A methionine sat on one of the target's beta strands, in a patch it shared with isoleucines, a pair of glycines and a rim of charged side chains. The target was a bacterial class I SAM-dependent methyltransferase, and its partner was a 92-residue minibinder. All structures and binding outcomes here were computed, and none was measured.

Target sequence: MIKTNIKGIDLVFETSKSLFSPRAVDLGTLSMLSLVEFGENEKVLDLGCGYGVVGILAAKIVGEENVVMLDIDGEAVKLAQKNALLNGVPGVKVIKSDGFANLDDKDFTLILSNPPYHTDFSVAKNFIEKGFNRLCTGGRMYLVTKRKKWYKNKFIAIFGGVQIWEINGYFVFMSIKISSTYAKVEKDKRRK

Starting binder: MSDREQVIKLAREAGKTDDEIRSIKRVLDAGGLDEGYSDYAGAMLLRLMIRQERQKPEIDEKVLKKMKKLLRRIERELEEMGKGFEFPPRDD

Predicted complex (target, then binder):
């Protein structure tokens, strides 16, 4: 069990009982969260929620009805639901989903993701492209990873620009949705 | 006049509708008081509007020139902040 304080909020998490159970919140997740500011009227997606640190923190700040959490791993979903109860946000929506396959919600103002380091780039591609599609105009996506070049180029291709922080050995990416159309599609139109 | 106000003014000069202007304002304001956020959003919006203007049957060269001038200034300001803002090369 992990007890922690993030953004002034005391949180408690049960983790997997596996031999490699984490003893503390992932440093990449903490690094990303240190840069995220939750505003008014947020609708938040925790994309690949794990045992729930990001989504449950968001629910405590912006209200549980304004947060959706998803993970492909059904055991992660069960654990995240238990942790939501432990932290007083039992109504937060937690979905088992392969990326966006089972997600109906749209018009998120904020998408947050810490994909596993060895995530296949095809999965990362889907997260960024379909994440863009699920954002409202003016919404933003944050992603944290140890890889820089591929993610930088992908965020620029989809969103048209990116802000990048290097913190604690991680790269945190943020982009803003300014158009309903991917930036690379707009550029290709001009080539004709 | 602020960079934000100039982006909005140029959007109107480029023929954006009232609905489009409301969306532009929401994009520019989404970061609240975060340093550089409005300028970053403004640069992205200008790049999009420049591309859209170049796709018109008859290009308003005066508006296009103004948008390019403002974009260069905003990108310089973002560079001076040193906060990791990155864009593709401009389409000249």

Each round edited the template, meaning the best design so far.

Round 1 tried Y37F+Y40R in the binder's third helix. Both tyrosines lay against target Met174 and Ile176, and Tyr40 also hydrogen-bonded to the backbone of target Gly161 and Val162. The pair was predicted to reduce affinity sharply. The binder shifted, with Phe37 touching only target Ile176 and Arg40 only Gln163. Lost hydrophobic contact probably contributed, though neither edit was tested alone.

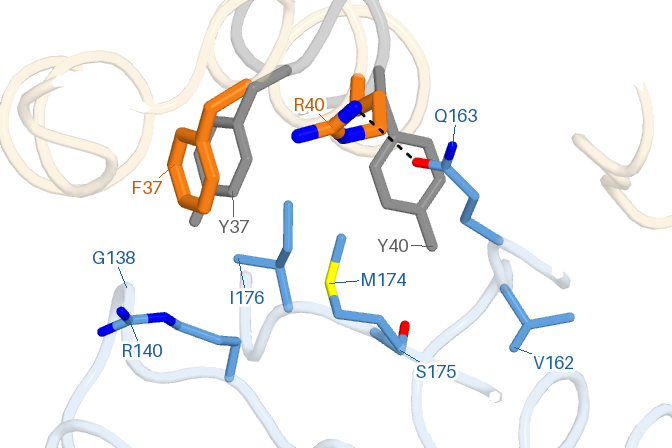
Y37F+Y40R near target Gln163, Met174 and Ile176, with old side chains gray, new ones orange and target residues blue. Throughout, dashed lines are the polar contacts of just the one model drawn; a bond that most other predictions lack is treated as absent in the text.

Round 2 brought L48F+D91N. Binder Leu48 rested on target Ile178 and Glu186, while Asp91 formed a salt bridge with target Arg190. The edits made the modelled binder less sticky. Phe48 met target Ser179 instead and Asn91 had no lasting partner, so either loss could have been responsible.

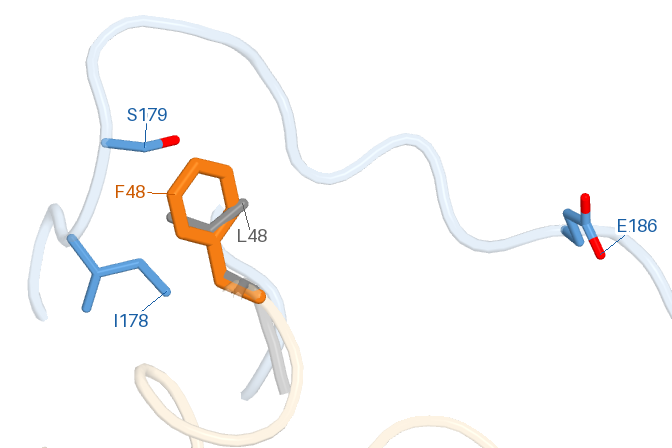
L48F beside target Ile178, Ser179 and Glu186.

Round 3 tested D18E+Y37M. Binder Asp18, in the second helix, had no regular contact with the target, while Tyr37 touched target Met174 and Ile176. Predicted affinity came out ahead, and this variant became the template. Glu18 stayed out of contact, but Met37 reached target Trp165 and Met174. Binder Val27, Gly31 and Leu33 gained contacts as Tyr40 and Met44 lost some. Flexible methionine may have let the neighbouring loop settle closer.

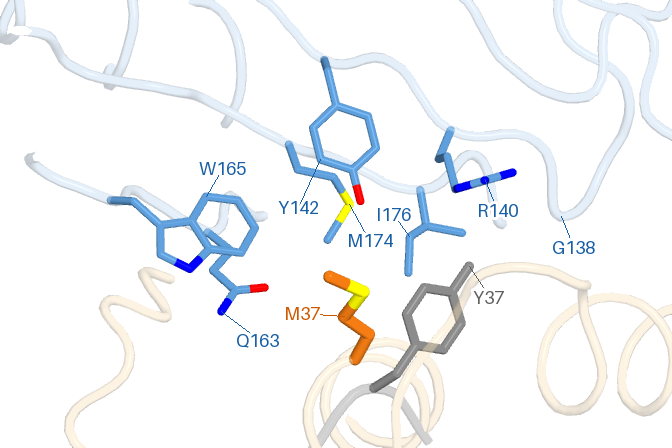
Y37M among target Trp165, Met174 and Ile176.

Round 4 made one edit, S38R, at a third-helix serine with no persistent target contact. The target was predicted to find this a tighter partner, and the edit was carried forward. Arg38 made no persistent contact either, so the contacts left the gain unexplained.

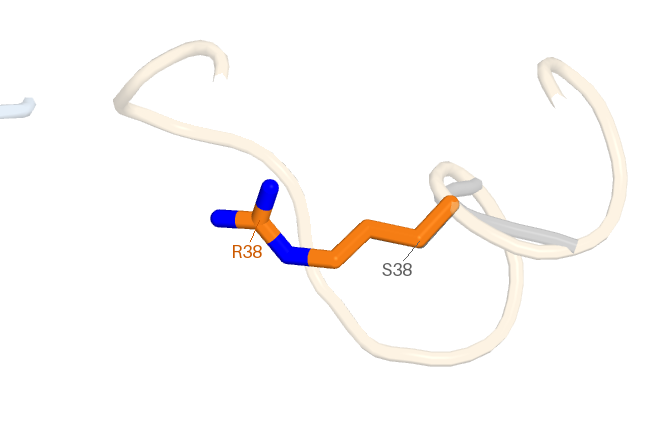
S38R, with no target residue near enough to draw.

Round 5 combined G32K+L48R. Binder Gly32, in a loop, grazed target Glu37, Gly39, Glu42 and Arg140, and Leu48 lay on target Ile178 and Glu186. The modelled complex bound less tightly than the template. Arg48 formed a salt bridge with target Glu186 but left Ile178. Lys32 reached the two rim glutamates but also approached the positive target Arg140, which lost its hydrogen bond to binder Gly31. Those costs apparently outweighed the new attractions.

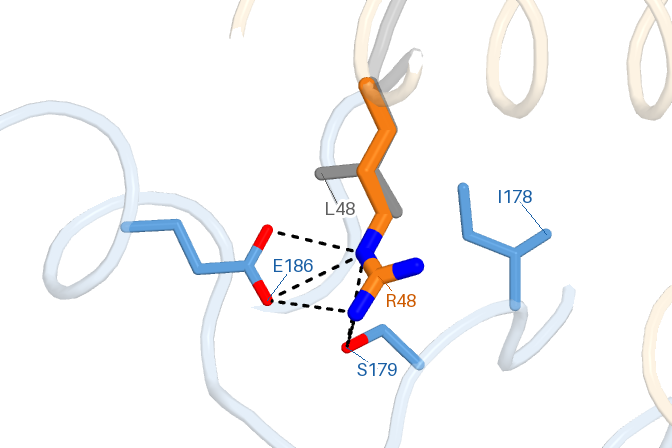
L48R beside target Ile178, Ser179 and Glu186.

Round 6 tried Y40S+F85N+E86W. In this template, binder Tyr40 had all its starting contacts. In the binder's tail, Phe85 touched target Gln163, and Glu86 made a salt bridge with target Lys152 and a backbone hydrogen bond with Val162. The change was computed to be roughly affinity-neutral, and the template stayed. Ser40 bonded to target Gln163, Trp86 lay on Gly161 and Val162, and binder Asn85 and Phe87 took over the backbone bonds to target Ile164 and Val162. The rearranged tail may have offset the missing tyrosine ring.

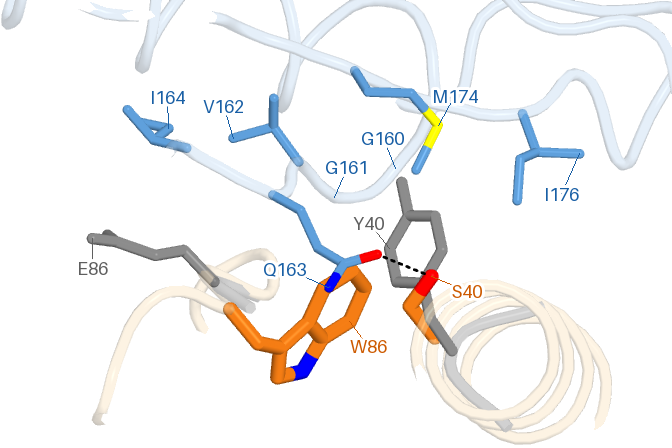
Y40S+E86W around target Gly161, Val162 and Gln163.

Round 7 put G32M+L33Q into the binder loop where Gly32 skimmed the charged rim and Leu33 leaned on target Ile176. The binder became far less sticky in the prediction. Met32 found no stable contact, and Gln33 left target Ile176 to bond with the backbone of target Glu37. Trading a hydrophobic contact for a polar one was a plausible cause, as was the loss of binder Gly31's bond to target Arg140.

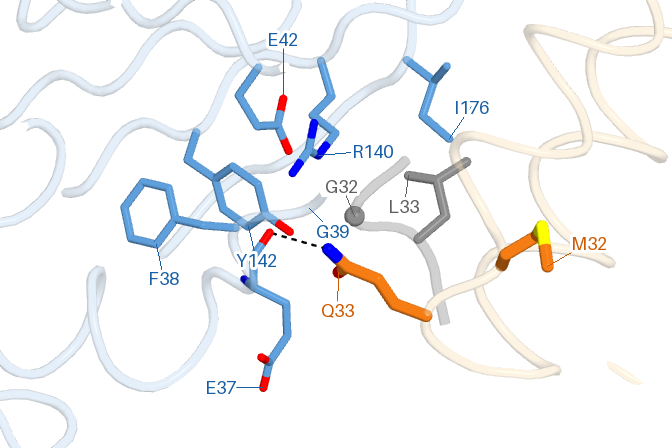
G32M+L33Q near target Glu37, Arg140 and Ile176.

Round 8 tested L45V+F87I. Binder Leu45 pressed against target Ile178, while Phe87 only brushed target Gly160 and Gly161. Computed affinity came out far behind the template's. The shorter Val45 lost its contact, Ile87 brushed just Gly160, and binder Gly31 and Leu33 lost their partners. Even with both edits staying hydrophobic, their altered shapes may have unsettled the wider interface.

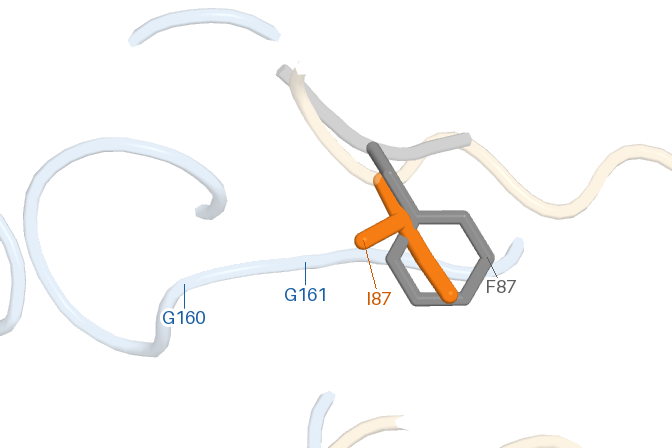
F87I next to target Gly160 and Gly161.

Round 9 introduced M37I+K83F+E86D. Binder Met37 touched target Trp165 and Met174, Lys83's backbone bonded to target Gln163, and Glu86 contacted target Lys152, Val162 and Ile164. The target was expected to find this a much looser partner. Ile37 lost Trp165, Phe83 touched Gln163 without the hydrogen bond, and Asp86 kept the salt bridge but no longer reached Ile164. Several small losses probably added up.

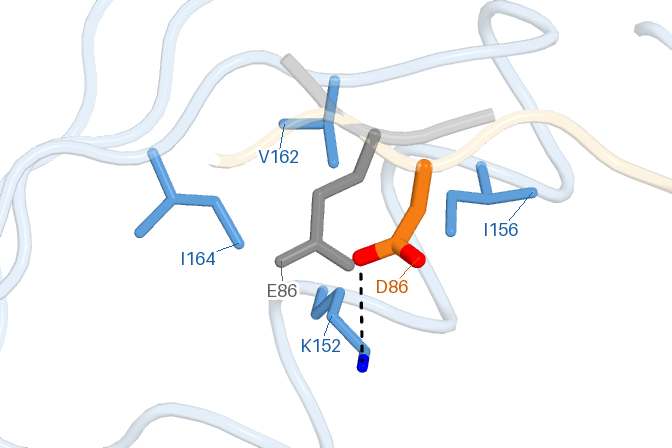
E86D near target Lys152, Val162 and Ile164.

Round 10 tried M37D alone, replacing the binder methionine that lay against target Trp165 and Met174. The complex was predicted to bind less tightly than the template. Asp37 retained only Met174, and a short, charged side chain probably suited this largely nonpolar spot poorly.

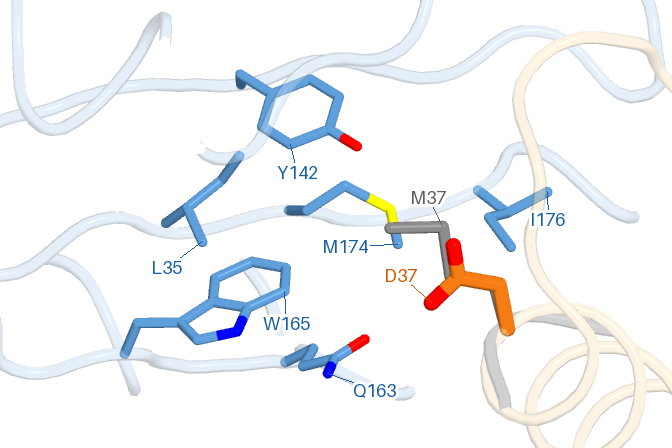
M37D among target Tyr142, Trp165 and Met174.

Round 11 combined R26K+Y40F+E86Y. Binder Arg26 touched target Thr137, Tyr40 bonded to the backbone of target Gly161 and Val162, and Glu86 paired with target Lys152. The set enhanced predicted affinity and became the template. Lys26 kept Thr137, and Phe40 gave up the hydrogen bonds but still covered target Gly161, Val162, Met174 and Ile176. Tyr86 lay across target Lys152, Val162 and Ile164 with its backbone bond intact. Ring packing seemed able to stand in for the lost polar interactions, though no single edit could be credited.

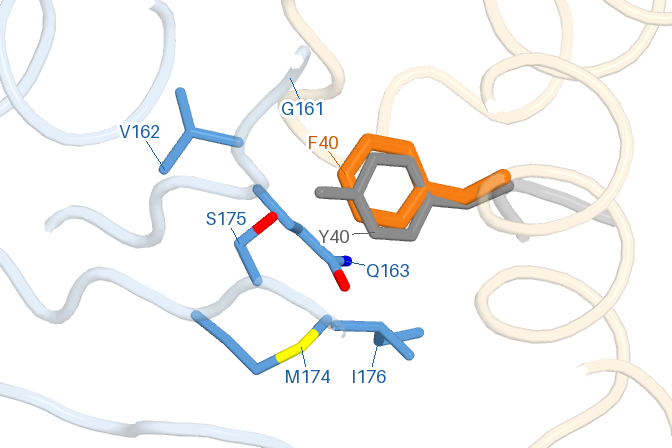
Y40F beside target Gly161, Val162, Met174 and Ile176.

Round 12 brought M37Y+M44R+L45M. Binder Met37 now touched only target Met174, Met44 spanned target Gly160, Gly161, Ile176 and Ile178, and Leu45 shared Ile178. These edits left the modelled binder much less sticky. Yet Arg44 made several hydrogen bonds, Tyr37 added target Ile176 and Met45 kept Ile178. The cost may have come from burying a charge, or from contacts lost at binder Lys26, Val27 and Ala30.

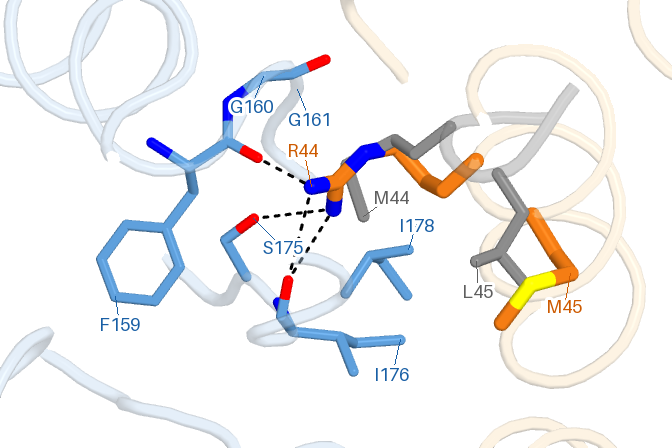
M44R+L45M near target Phe159, Gly160, Ile176 and Ile178.

Round 13 tested M37Q at the binder methionine resting on target Met174. Predicted affinity came out about even, so the template stayed. Gln37 kept that contact and added a hydrogen bond to target Gln163. Set beside aspartate's result, this suggested that length and lack of charge mattered more here than strict hydrophobicity.

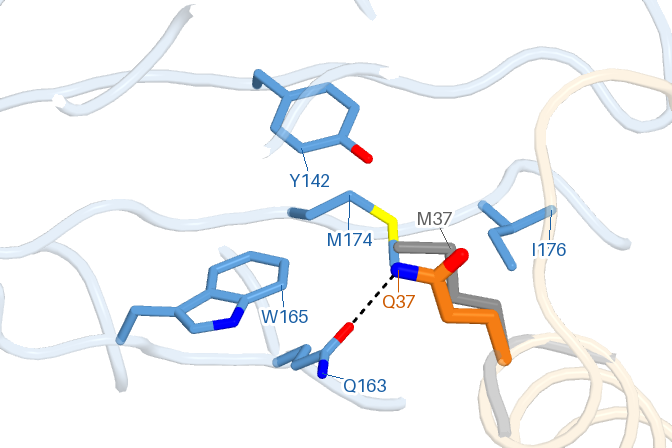
M37Q among target Gln163, Trp165 and Met174.

Round 14 tried G32K+G84F+Y86W. Binder Gly32 lightly touched the charged rim, Gly84 shared a backbone bond with target Ile164, and Tyr86 covered target Lys152, Val162 and Ile164. The target was predicted to find this a far looser partner. The tail kept its backbone bonds, Trp86 added target Ile156, and Lys32 met target Glu37 and Gly39. However, binder Lys26, Val27 and Gly31 each lost a contact, hinting at a disturbed loop without fully explaining so large a drop.

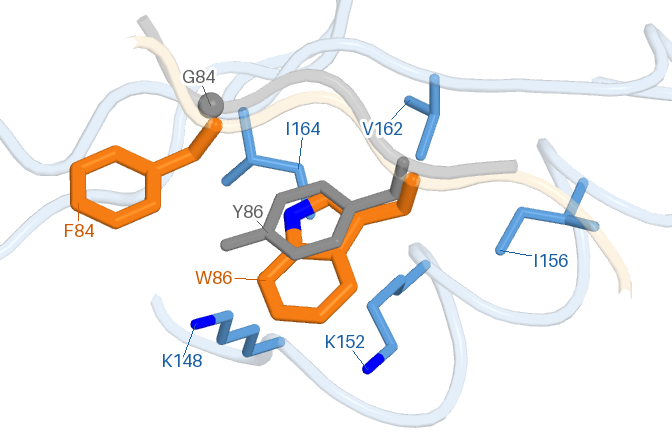
G84F+Y86W near target Lys152, Ile156 and Ile164.

Round 15 introduced K26T+G32Y. Binder Lys26 rested on target Thr137, and Gly32 sat at the rim near target Arg140. The modelled complex bound about as tightly as the template, which was retained. Thr26 scarcely reached Thr137, while Tyr32 lay on target Arg140 and Ile176 and bonded to the backbone of Gly138. Those gains perhaps balanced losses at binder Val27, Ala30 and Gly31.

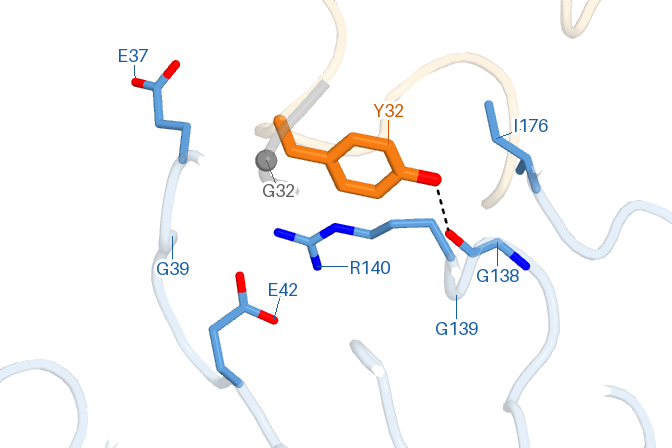
G32Y beside target Gly138, Arg140 and Ile176.

The best design overall came from round 11. It carried D18E+R26K+Y37M+S38R+Y40F+E86Y and ranked far above the start, with a confidently predicted interface.

Final binder: MSDREQVIKLAREAGKTEDEIRSIKKVLDAGGLDEGMRDFAGAMLLRLMIRQERQKPEIDEKVLKKMKKLLRRIERELEEMGKGFYFPPRDD

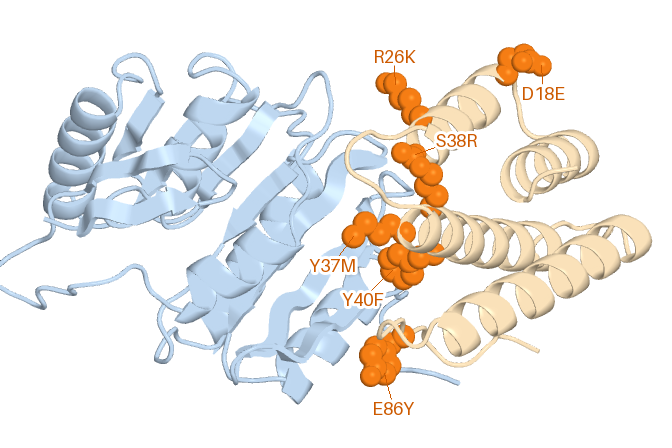
The final complex, with the target pale blue, the binder pale orange and side chains that differ from the start as orange spheres.

Against this target, the predictions favored a hydrophobic helix face over the glycine pair, Met174, Ile176 and Ile178. On the binder, that meant an aromatic ring at 40, methionine at 44, leucines at 45 and 48, and a long, flexible, uncharged side chain at 37. Two flanking segments supported it: a loop that placed Leu33 on target Ile176, and a tail that bonded to the backbone of target Val162 and Ile164 while laying Tyr86 against target Lys152. Arginine at binder position 38 was also favored, for no visible reason.

The predictions disfavored aspartate at binder position 37, along with combinations that put arginine at 40, 44 or 48, placed lysine at 32, made 33 polar or shortened 45. Extra hydrogen bonds and salt bridges generally did not make up for disturbing the hydrophobic contacts.